Interviewer: The starting design is an antibody Fv against a DUF1963 domain-containing protein from an unclassified Sphingomonas.

Target: MLSIRDTPALHRALNTALPPDLRNLLIRRSEQVTGQGDYDFADLAHFIVIEPDDTVPALEREAGVPLTTDPCFEFIERHPGGWLEAVMILSDDGFGLAFFLPDDALDPQLRSLFD

Starting design: VH: QVQLTESGPGLVAPSQSLSITCTVSGFSLTKKGVHWVRQPPGKGLEWLVVIRDNGKEFYNSALKSRLSISKDNSKSQVFLKMNSLQTDDTAMYYCARGPLMDYWGQGTTLTVSS VL: DIELTQSPATLSVTPGDSVSLSCRASQSVSKVLHWYQQKSHESPRLLIKYAKKLESGIPSRFSGSGSGTDFTLSINSVETEDFGMYFCQQNLGLPPTFGGGTKLEIK

Predicted structure:
């Protein structure tokens, strides 16, 4: 998984060979969340990019929340390039946890948590 | 039952400072944040600031040099201060529970006039 | 800032009519768009959250749709209590922003 908790982590992720549609999505979302950099990413959001070899226990440990079959997301959105974005608002007011995952490249059990 | 109630001075002169208090009940300021939003007479809504449950503050960048927010969790109170008031600061001032602004106070009117 | 443009500015209807109110965002806000009602001399009231989720206690004649940049609030069979101002609001990004509003008034 790519775990992005702050602007340095975002820049490190963007300096890797990301799929173009995912790169563009991460850039756009981070700019919107931070008001074009007027606000600190670390105070506002946590982005987790799910990779094919990720496990549910590892994702739950990194996210700090349980992943269940119940709807726990405020919304789920499909993006170009076969990417899903699933967003929770955590108990601290206005802090967003966003998962970014390939729609059809994950283990079916893991993928089903985001339906 | 969730309630928010604003109280403020009503009428102030230009260049002076505004202090308004939002008193909340039915929820804890340690679990939910509070936004301030204003509405000039006959106009739309403008977001000013939020103080989150953890005490972090996010300001409208156009106004941040004149705004400050604070809270007292034990008194269930949130405080807005605005400096260097001008006549175009005349508005209804609301507090609203975050993050979705699902509950609003009744508002308090501020008139800035000489 | 993300601009929200509401249309029409005013909508004059007879009770029992069905209406649709438009909100357009200057950039995609995904589904993070909410609808508020504000009656004369009252504070705003949340109606719809996340484009289509009806808030508790809001009548089922209200519904929302859309995603990205184009959003619609629909009122099926307008009642006399529904007249007033309607605002859309996004909070995907900071700062949160509001549309200019649509006035729903009796014809």

With each chain numbered sequentially, how does the antibody sit?

Designer: Its heavy-chain loops meet the target's Asp92–Asp93 loop, along with Tyr39, Asp43 and Leu44. Its light-chain loops cover the strand from Glu74 to Glu77 and the helix bearing Arg29 and Gln32. All structures and outcomes here are model predictions, so experiments might disagree.

Interviewer: The first trial is heavy-chain p.Arg52Trp + p.Pro99His. Arg52 forms a salt bridge with target Asp92 and hydrogen-bonds to the Asp43 and Asp93 backbones, while Pro99 rests on Asp93. Tighter or looser?

Designer: Tighter, by prediction, so this becomes the parent, the best design so far. Trp52 lies against target Leu44, Asp93 and Phe95, His99 hydrogen-bonds to the Asp92 backbone, and heavy-chain Lys32 takes over the salt bridge. Covering hydrophobic surface and gaining a backbone NH, which proline lacks, could both help.

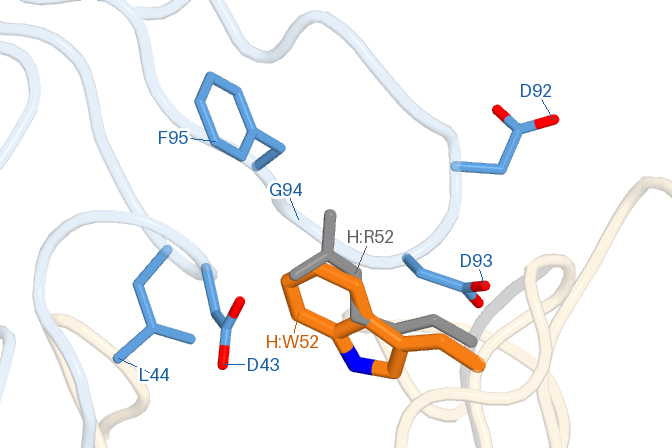
Heavy-chain p.Arg52Trp near target Leu44, Asp92, Asp93 and Phe95, with the old side chain gray, the new one orange and the target blue. Throughout, dashed lines are the polar contacts of just the one model drawn; the text follows the consensus of the predictions, so the two can differ.

Interviewer: What is the net effect of heavy-chain p.Phe58Val + light-chain p.Ser28Asn? Phe58 touches target Tyr39, Asp43 and Leu44, and Ser28's backbone bonds to Gln32.

Designer: A large predicted loss. Asn28 adds a backbone bond to target Arg29, but Val58 reaches only Tyr39. I suspect the missing ring, though neither mutation is tested alone.

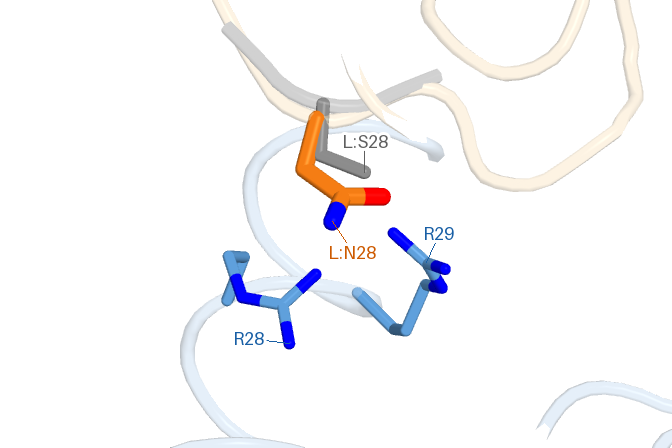
Light-chain p.Ser28Asn near target Arg28 and Arg29.

Interviewer: Light-chain Lys31 leans on target Phe75 and hydrogen-bonds to the Ile76 backbone. Does p.Lys31Gln do anything?

Designer: Yes, it strengthens predicted binding and joins the parent. Gln31 stays on Phe75 but drops the hydrogen bond, so the contacts don't explain the gain.

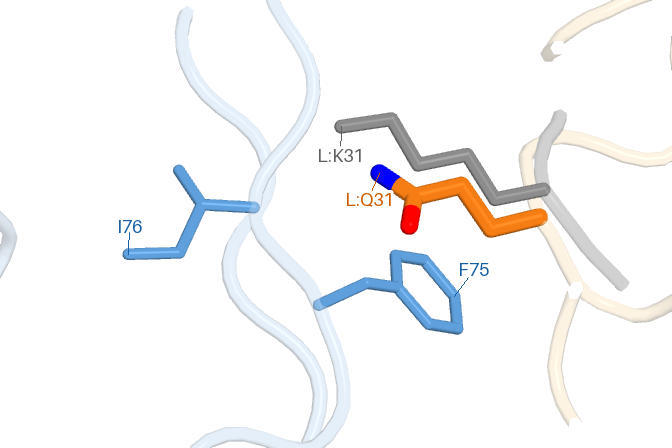
Light-chain p.Lys31Gln near target Phe75 and Ile76.

Interviewer: Light-chain Leu92 sits against target Arg29 and Gln32, and Gly93 grazes Gln32 and Val33. Does p.Leu92Tyr + p.Gly93Tyr bind more tightly?

Designer: No, predicted binding is far weaker, and the parent stands. The complex can't be placed reliably. The rings may crowd the helix, but that is a guess.

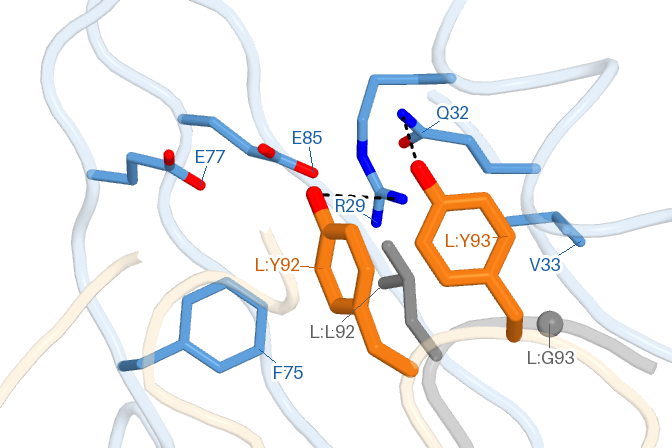
Light-chain p.Leu92Tyr + p.Gly93Tyr near target Arg29, Gln32 and Val33.

Interviewer: What should I expect from heavy-chain p.Asp53Lys + light-chain p.Ser30Asp? Asp53 makes a backbone bond to target Asp93, close to its like charge. Ser30 touches Phe75 and hydrogen-bonds to Glu77.

Designer: It is expected to enhance binding, and both mutations carry forward. Lys53 keeps its bond and settles against Asp93, probably relieving repulsion. Asp30 pairs with target Arg29 but sits near the negative Glu77 and Glu85. Light-chain Gln31 and Ser67 now hydrogen-bond to Glu77.

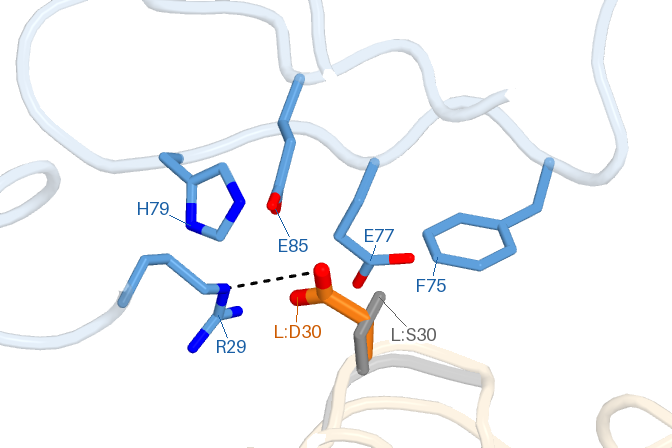
Light-chain p.Ser30Asp near target Arg29, Phe75, Glu77 and Glu85.

Interviewer: Heavy-chain Gly98 only brushes target Asp92. Is p.Gly98Ala tighter or looser?

Designer: Much looser in the model, so glycine stays. Ala98 makes little contact itself, but neighbouring His99 loses a hydrogen bond to the Asp92 backbone, and light-chain Tyr50 leaves target Ile89. The loop may need glycine's small size or backbone freedom.

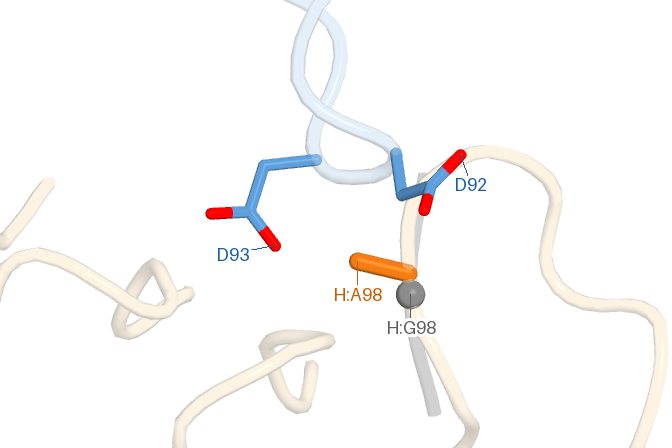
Heavy-chain p.Gly98Ala near target Asp92 and Asp93.

Interviewer: And the net effect of light-chain p.Leu92Tyr + p.Pro95Gln? Leu92 contacts target Arg29 and Gln32, while Pro95 just reaches Tyr39.

Designer: A large predicted loss, again with no dependable placement. Tyr92 is common to both such trials, which makes it suspect, though losing Pro95 could also unsettle the loop.

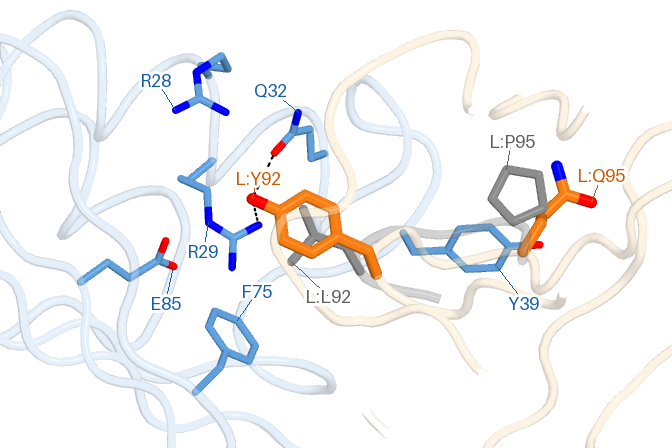
Light-chain p.Leu92Tyr + p.Pro95Gln near target Arg29, Gln32 and Tyr39.

Interviewer: Light-chain Gln31 contacts target Phe75 and Glu77, and Tyr50 spans Glu74, Phe75 and Ile89. Does p.Gln31Leu + p.Tyr50Asn change anything?

Designer: Yes, it greatly weakens predicted binding and is dropped. Leu31 keeps Phe75 but cannot hydrogen-bond to Glu77. Asn50 bonds to Glu74 but gives up Phe75 and Ile89, and light-chain Lys53 loses its salt bridge to Glu74. Either mutation could be responsible.

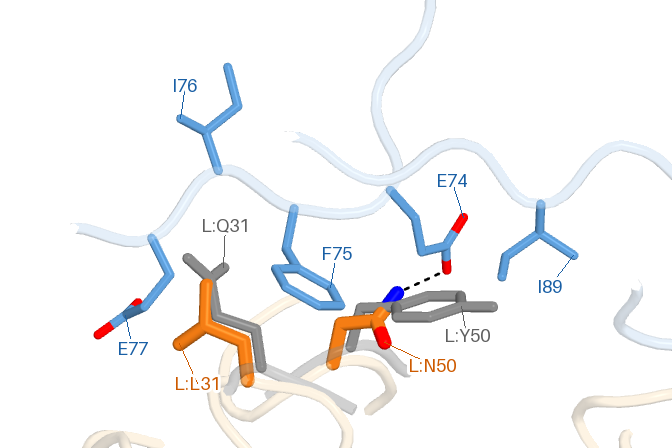
Light-chain p.Gln31Leu + p.Tyr50Asn near target Glu74, Phe75, Glu77 and Ile89.

Interviewer: Does light-chain p.Asp30Phe + p.Lys53Ile bind more tightly? Asp30 has a salt bridge to target Arg29, and Lys53 has one to Glu74.

Designer: No, predicted binding is essentially unchanged, so the parent remains. Phe30 lies against target Arg29, Phe75, Glu77 and His79, and Ile53 finds Phe73. New packing may offset the lost charge pairs.

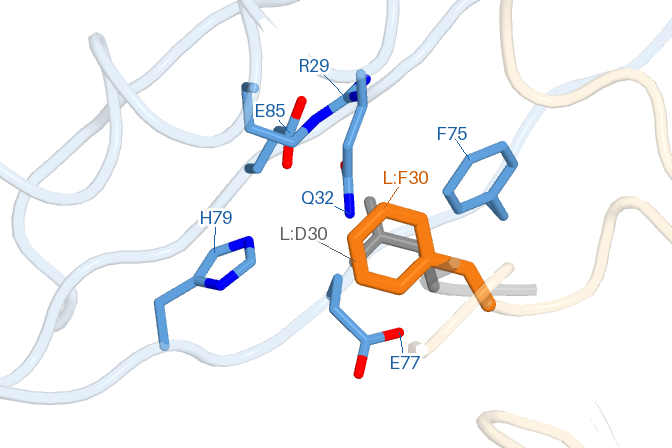
Light-chain p.Asp30Phe near target Arg29, Phe75, Glu77 and His79.

Interviewer: Heavy-chain His99 hydrogen-bonds to the target's Asp92 backbone and nestles against Asp92, Asp93 and Gly94. What is expected of p.His99Lys?

Designer: It is expected to diminish binding sharply, so histidine stays. Lys99 touches target Ile89, Asp92 and Gly94 but loses the hydrogen bonds. Even beside an acidic loop, fit seems to matter more than positive charge here.

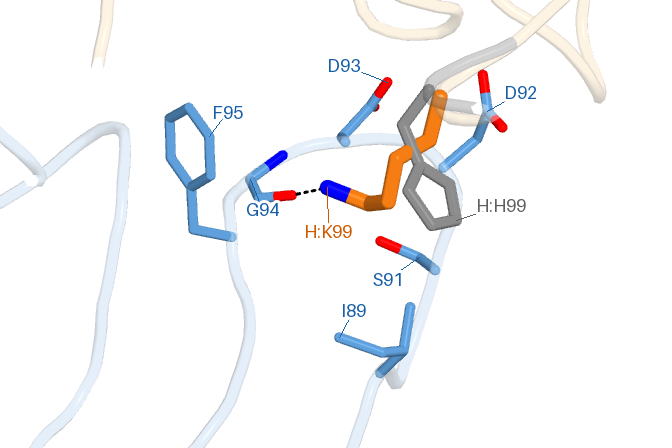
Heavy-chain p.His99Lys near target Ile89, Asp92, Asp93 and Gly94.

Interviewer: Heavy-chain Trp52 now covers target Asp43, Leu44 and Asp93. Is p.Trp52Asn tighter or looser?

Designer: Looser, as modelled, so tryptophan stays. Asn52 retains only Asp93, suggesting that a broad ring reaching Leu44 is useful.

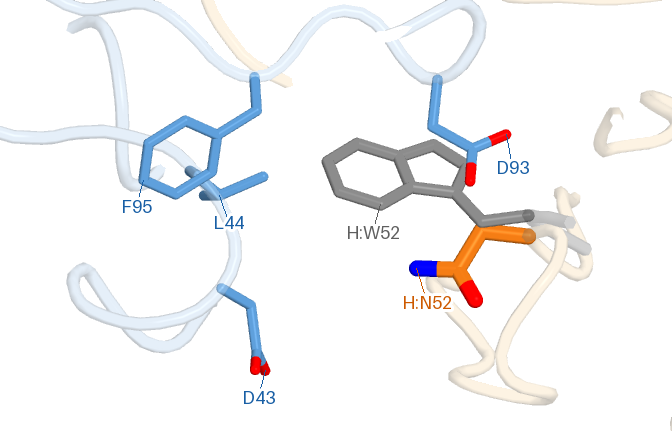
Heavy-chain p.Trp52Asn near target Asp43, Leu44, Asp93 and Phe95.

Interviewer: Light-chain Pro96 has no lasting contact with the target. What is the net effect of p.Pro96Ala?

Designer: A predicted gain, making this the parent. Ala96 has no steady contact either, and some heavy-chain contacts with target Asp38 and Asp43 disappear. The contacts leave this unexplained, though the loop's shape might change.

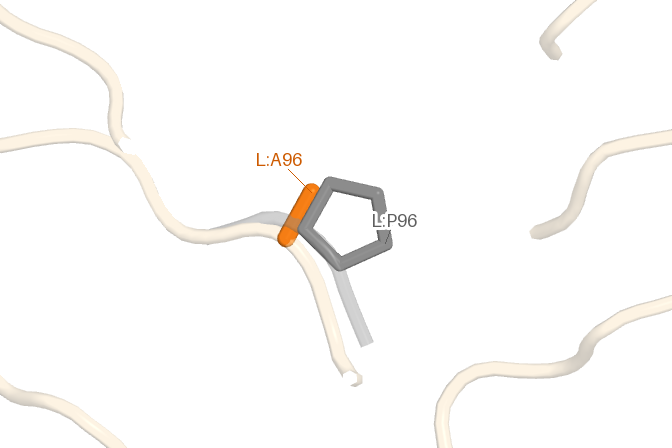
Light-chain p.Pro96Ala, with no target residue close enough to draw.

Interviewer: Light-chain Asp30 still pairs with target Arg29, near Glu77 and Glu85. Does reverting it with p.Asp30Ser do anything?

Designer: Not really. The prediction is neutral, and Asp30 stays. Ser30 hydrogen-bonds to Arg29 and Glu85, perhaps trading the salt bridge for less repulsion. This suggests heavy-chain p.Asp53Lys supplied the gain in their joint trial.

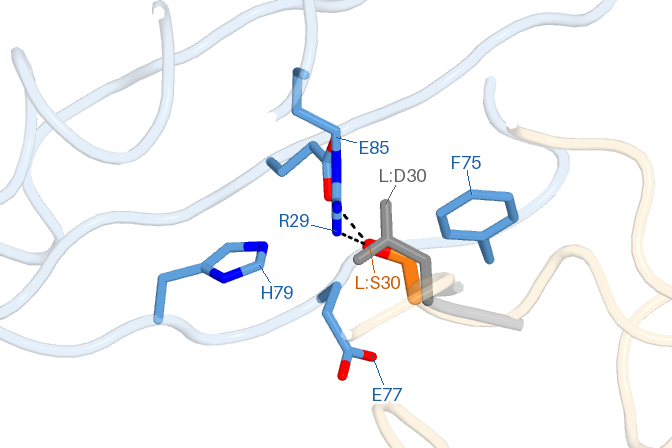
Light-chain p.Asp30Ser near target Arg29, Glu77 and Glu85.

Interviewer: Heavy-chain Phe58 rests on target Tyr39 and Leu44, and light-chain Lys53 holds Glu74. Does heavy-chain p.Phe58Tyr + light-chain p.Lys53Tyr bind more tightly?

Designer: No, computed binding is much weaker, and neither is kept. Tyr58 hydrogen-bonds to target Asp43 but leaves Leu44, Tyr53 scarcely reaches Glu74, and light-chain Leu94 loses its backbone bond to Gln32. Since Lys53 was replaced earlier without net cost, I lean toward Tyr58 as the cause, but that isn't isolated.

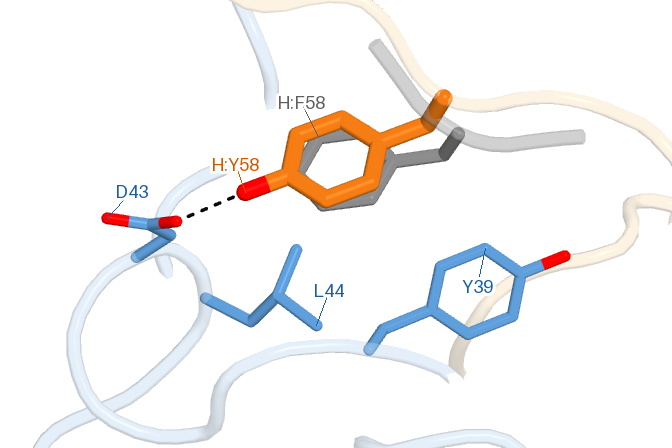
Heavy-chain p.Phe58Tyr near target Tyr39, Asp43 and Leu44.

Interviewer: What is expected of heavy-chain p.His99Ser + light-chain p.Tyr50Arg? His99 fits against target Asp92 through Gly94, and Tyr50 covers Glu74, Phe75 and Ile89.

Designer: It is expected to diminish binding greatly, leaving the parent in place. Ser99 keeps the hydrogen bonds but packs only against Asp93. Arg50 forms a salt bridge with Glu74 yet abandons Phe75 and Ile89. Lost packing on either side could explain it.

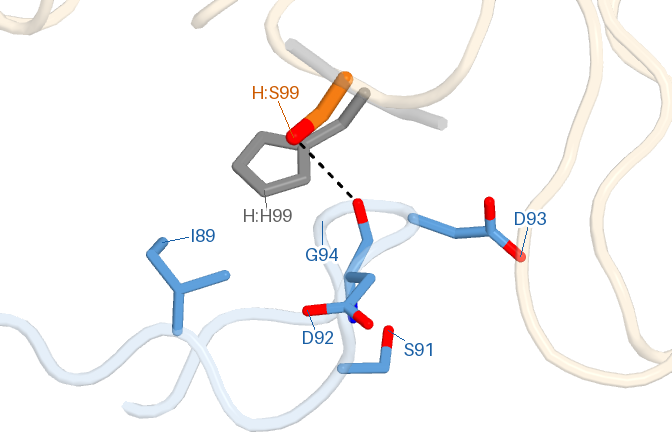
Heavy-chain p.His99Ser near target Asp92, Asp93 and Gly94.

Interviewer: Which design is best overall?

Designer: The one with heavy-chain p.Arg52Trp + p.Asp53Lys + p.Pro99His and light-chain p.Ser30Asp + p.Lys31Gln + p.Pro96Ala. It is predicted to bind far better than the start, with a confidently modelled interface.

Final design: VH: QVQLTESGPGLVAPSQSLSITCTVSGFSLTKKGVHWVRQPPGKGLEWLVVIWKNGKEFYNSALKSRLSISKDNSKSQVFLKMNSLQTDDTAMYYCARGHLMDYWGQGTTLTVSS VL: DIELTQSPATLSVTPGDSVSLSCRASQSVDQVLHWYQQKSHESPRLLIKYAKKLESGIPSRFSGSGSGTDFTLSINSVETEDFGMYFCQQNLGLPATFGGGTKLEIK

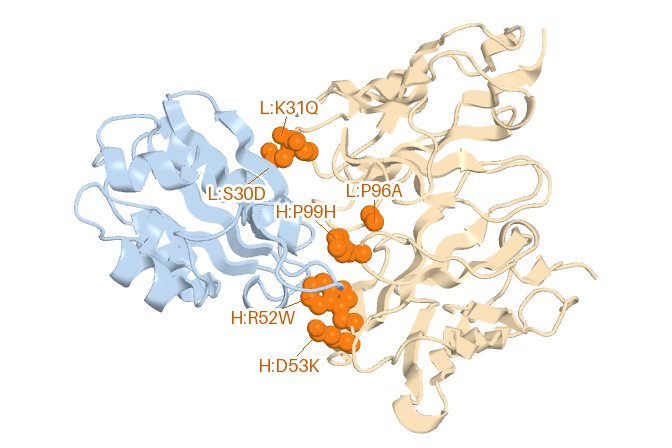
The final complex, with the target pale blue, the binder pale orange and side chains that differ from the start as orange spheres.

Interviewer: So what does this target want?

Designer: At its Asp92–Asp93 loop, the predictions favor heavy-chain His99 for close fit and hydrogen bonding, Gly98 beside it, and probably lysine rather than an acid at heavy-chain 53. They favor aromatic rings on its hydrophobic patches: heavy-chain Trp52 over Leu44 and Phe95 and, judging from paired mutations, heavy-chain Phe58 over Tyr39 and Leu44 and light-chain Tyr50 over Phe75 and Ile89. They also prefer light-chain Gln31 and Ala96, for unclear reasons, while light-chain 30 is tolerant.

They argue against enlarging heavy-chain Gly98, putting lysine at heavy-chain 99 and, less certainly, tyrosine at light-chain 92. Above all, avoid giving up a well-seated ring to gain a hydrogen bond or a charge.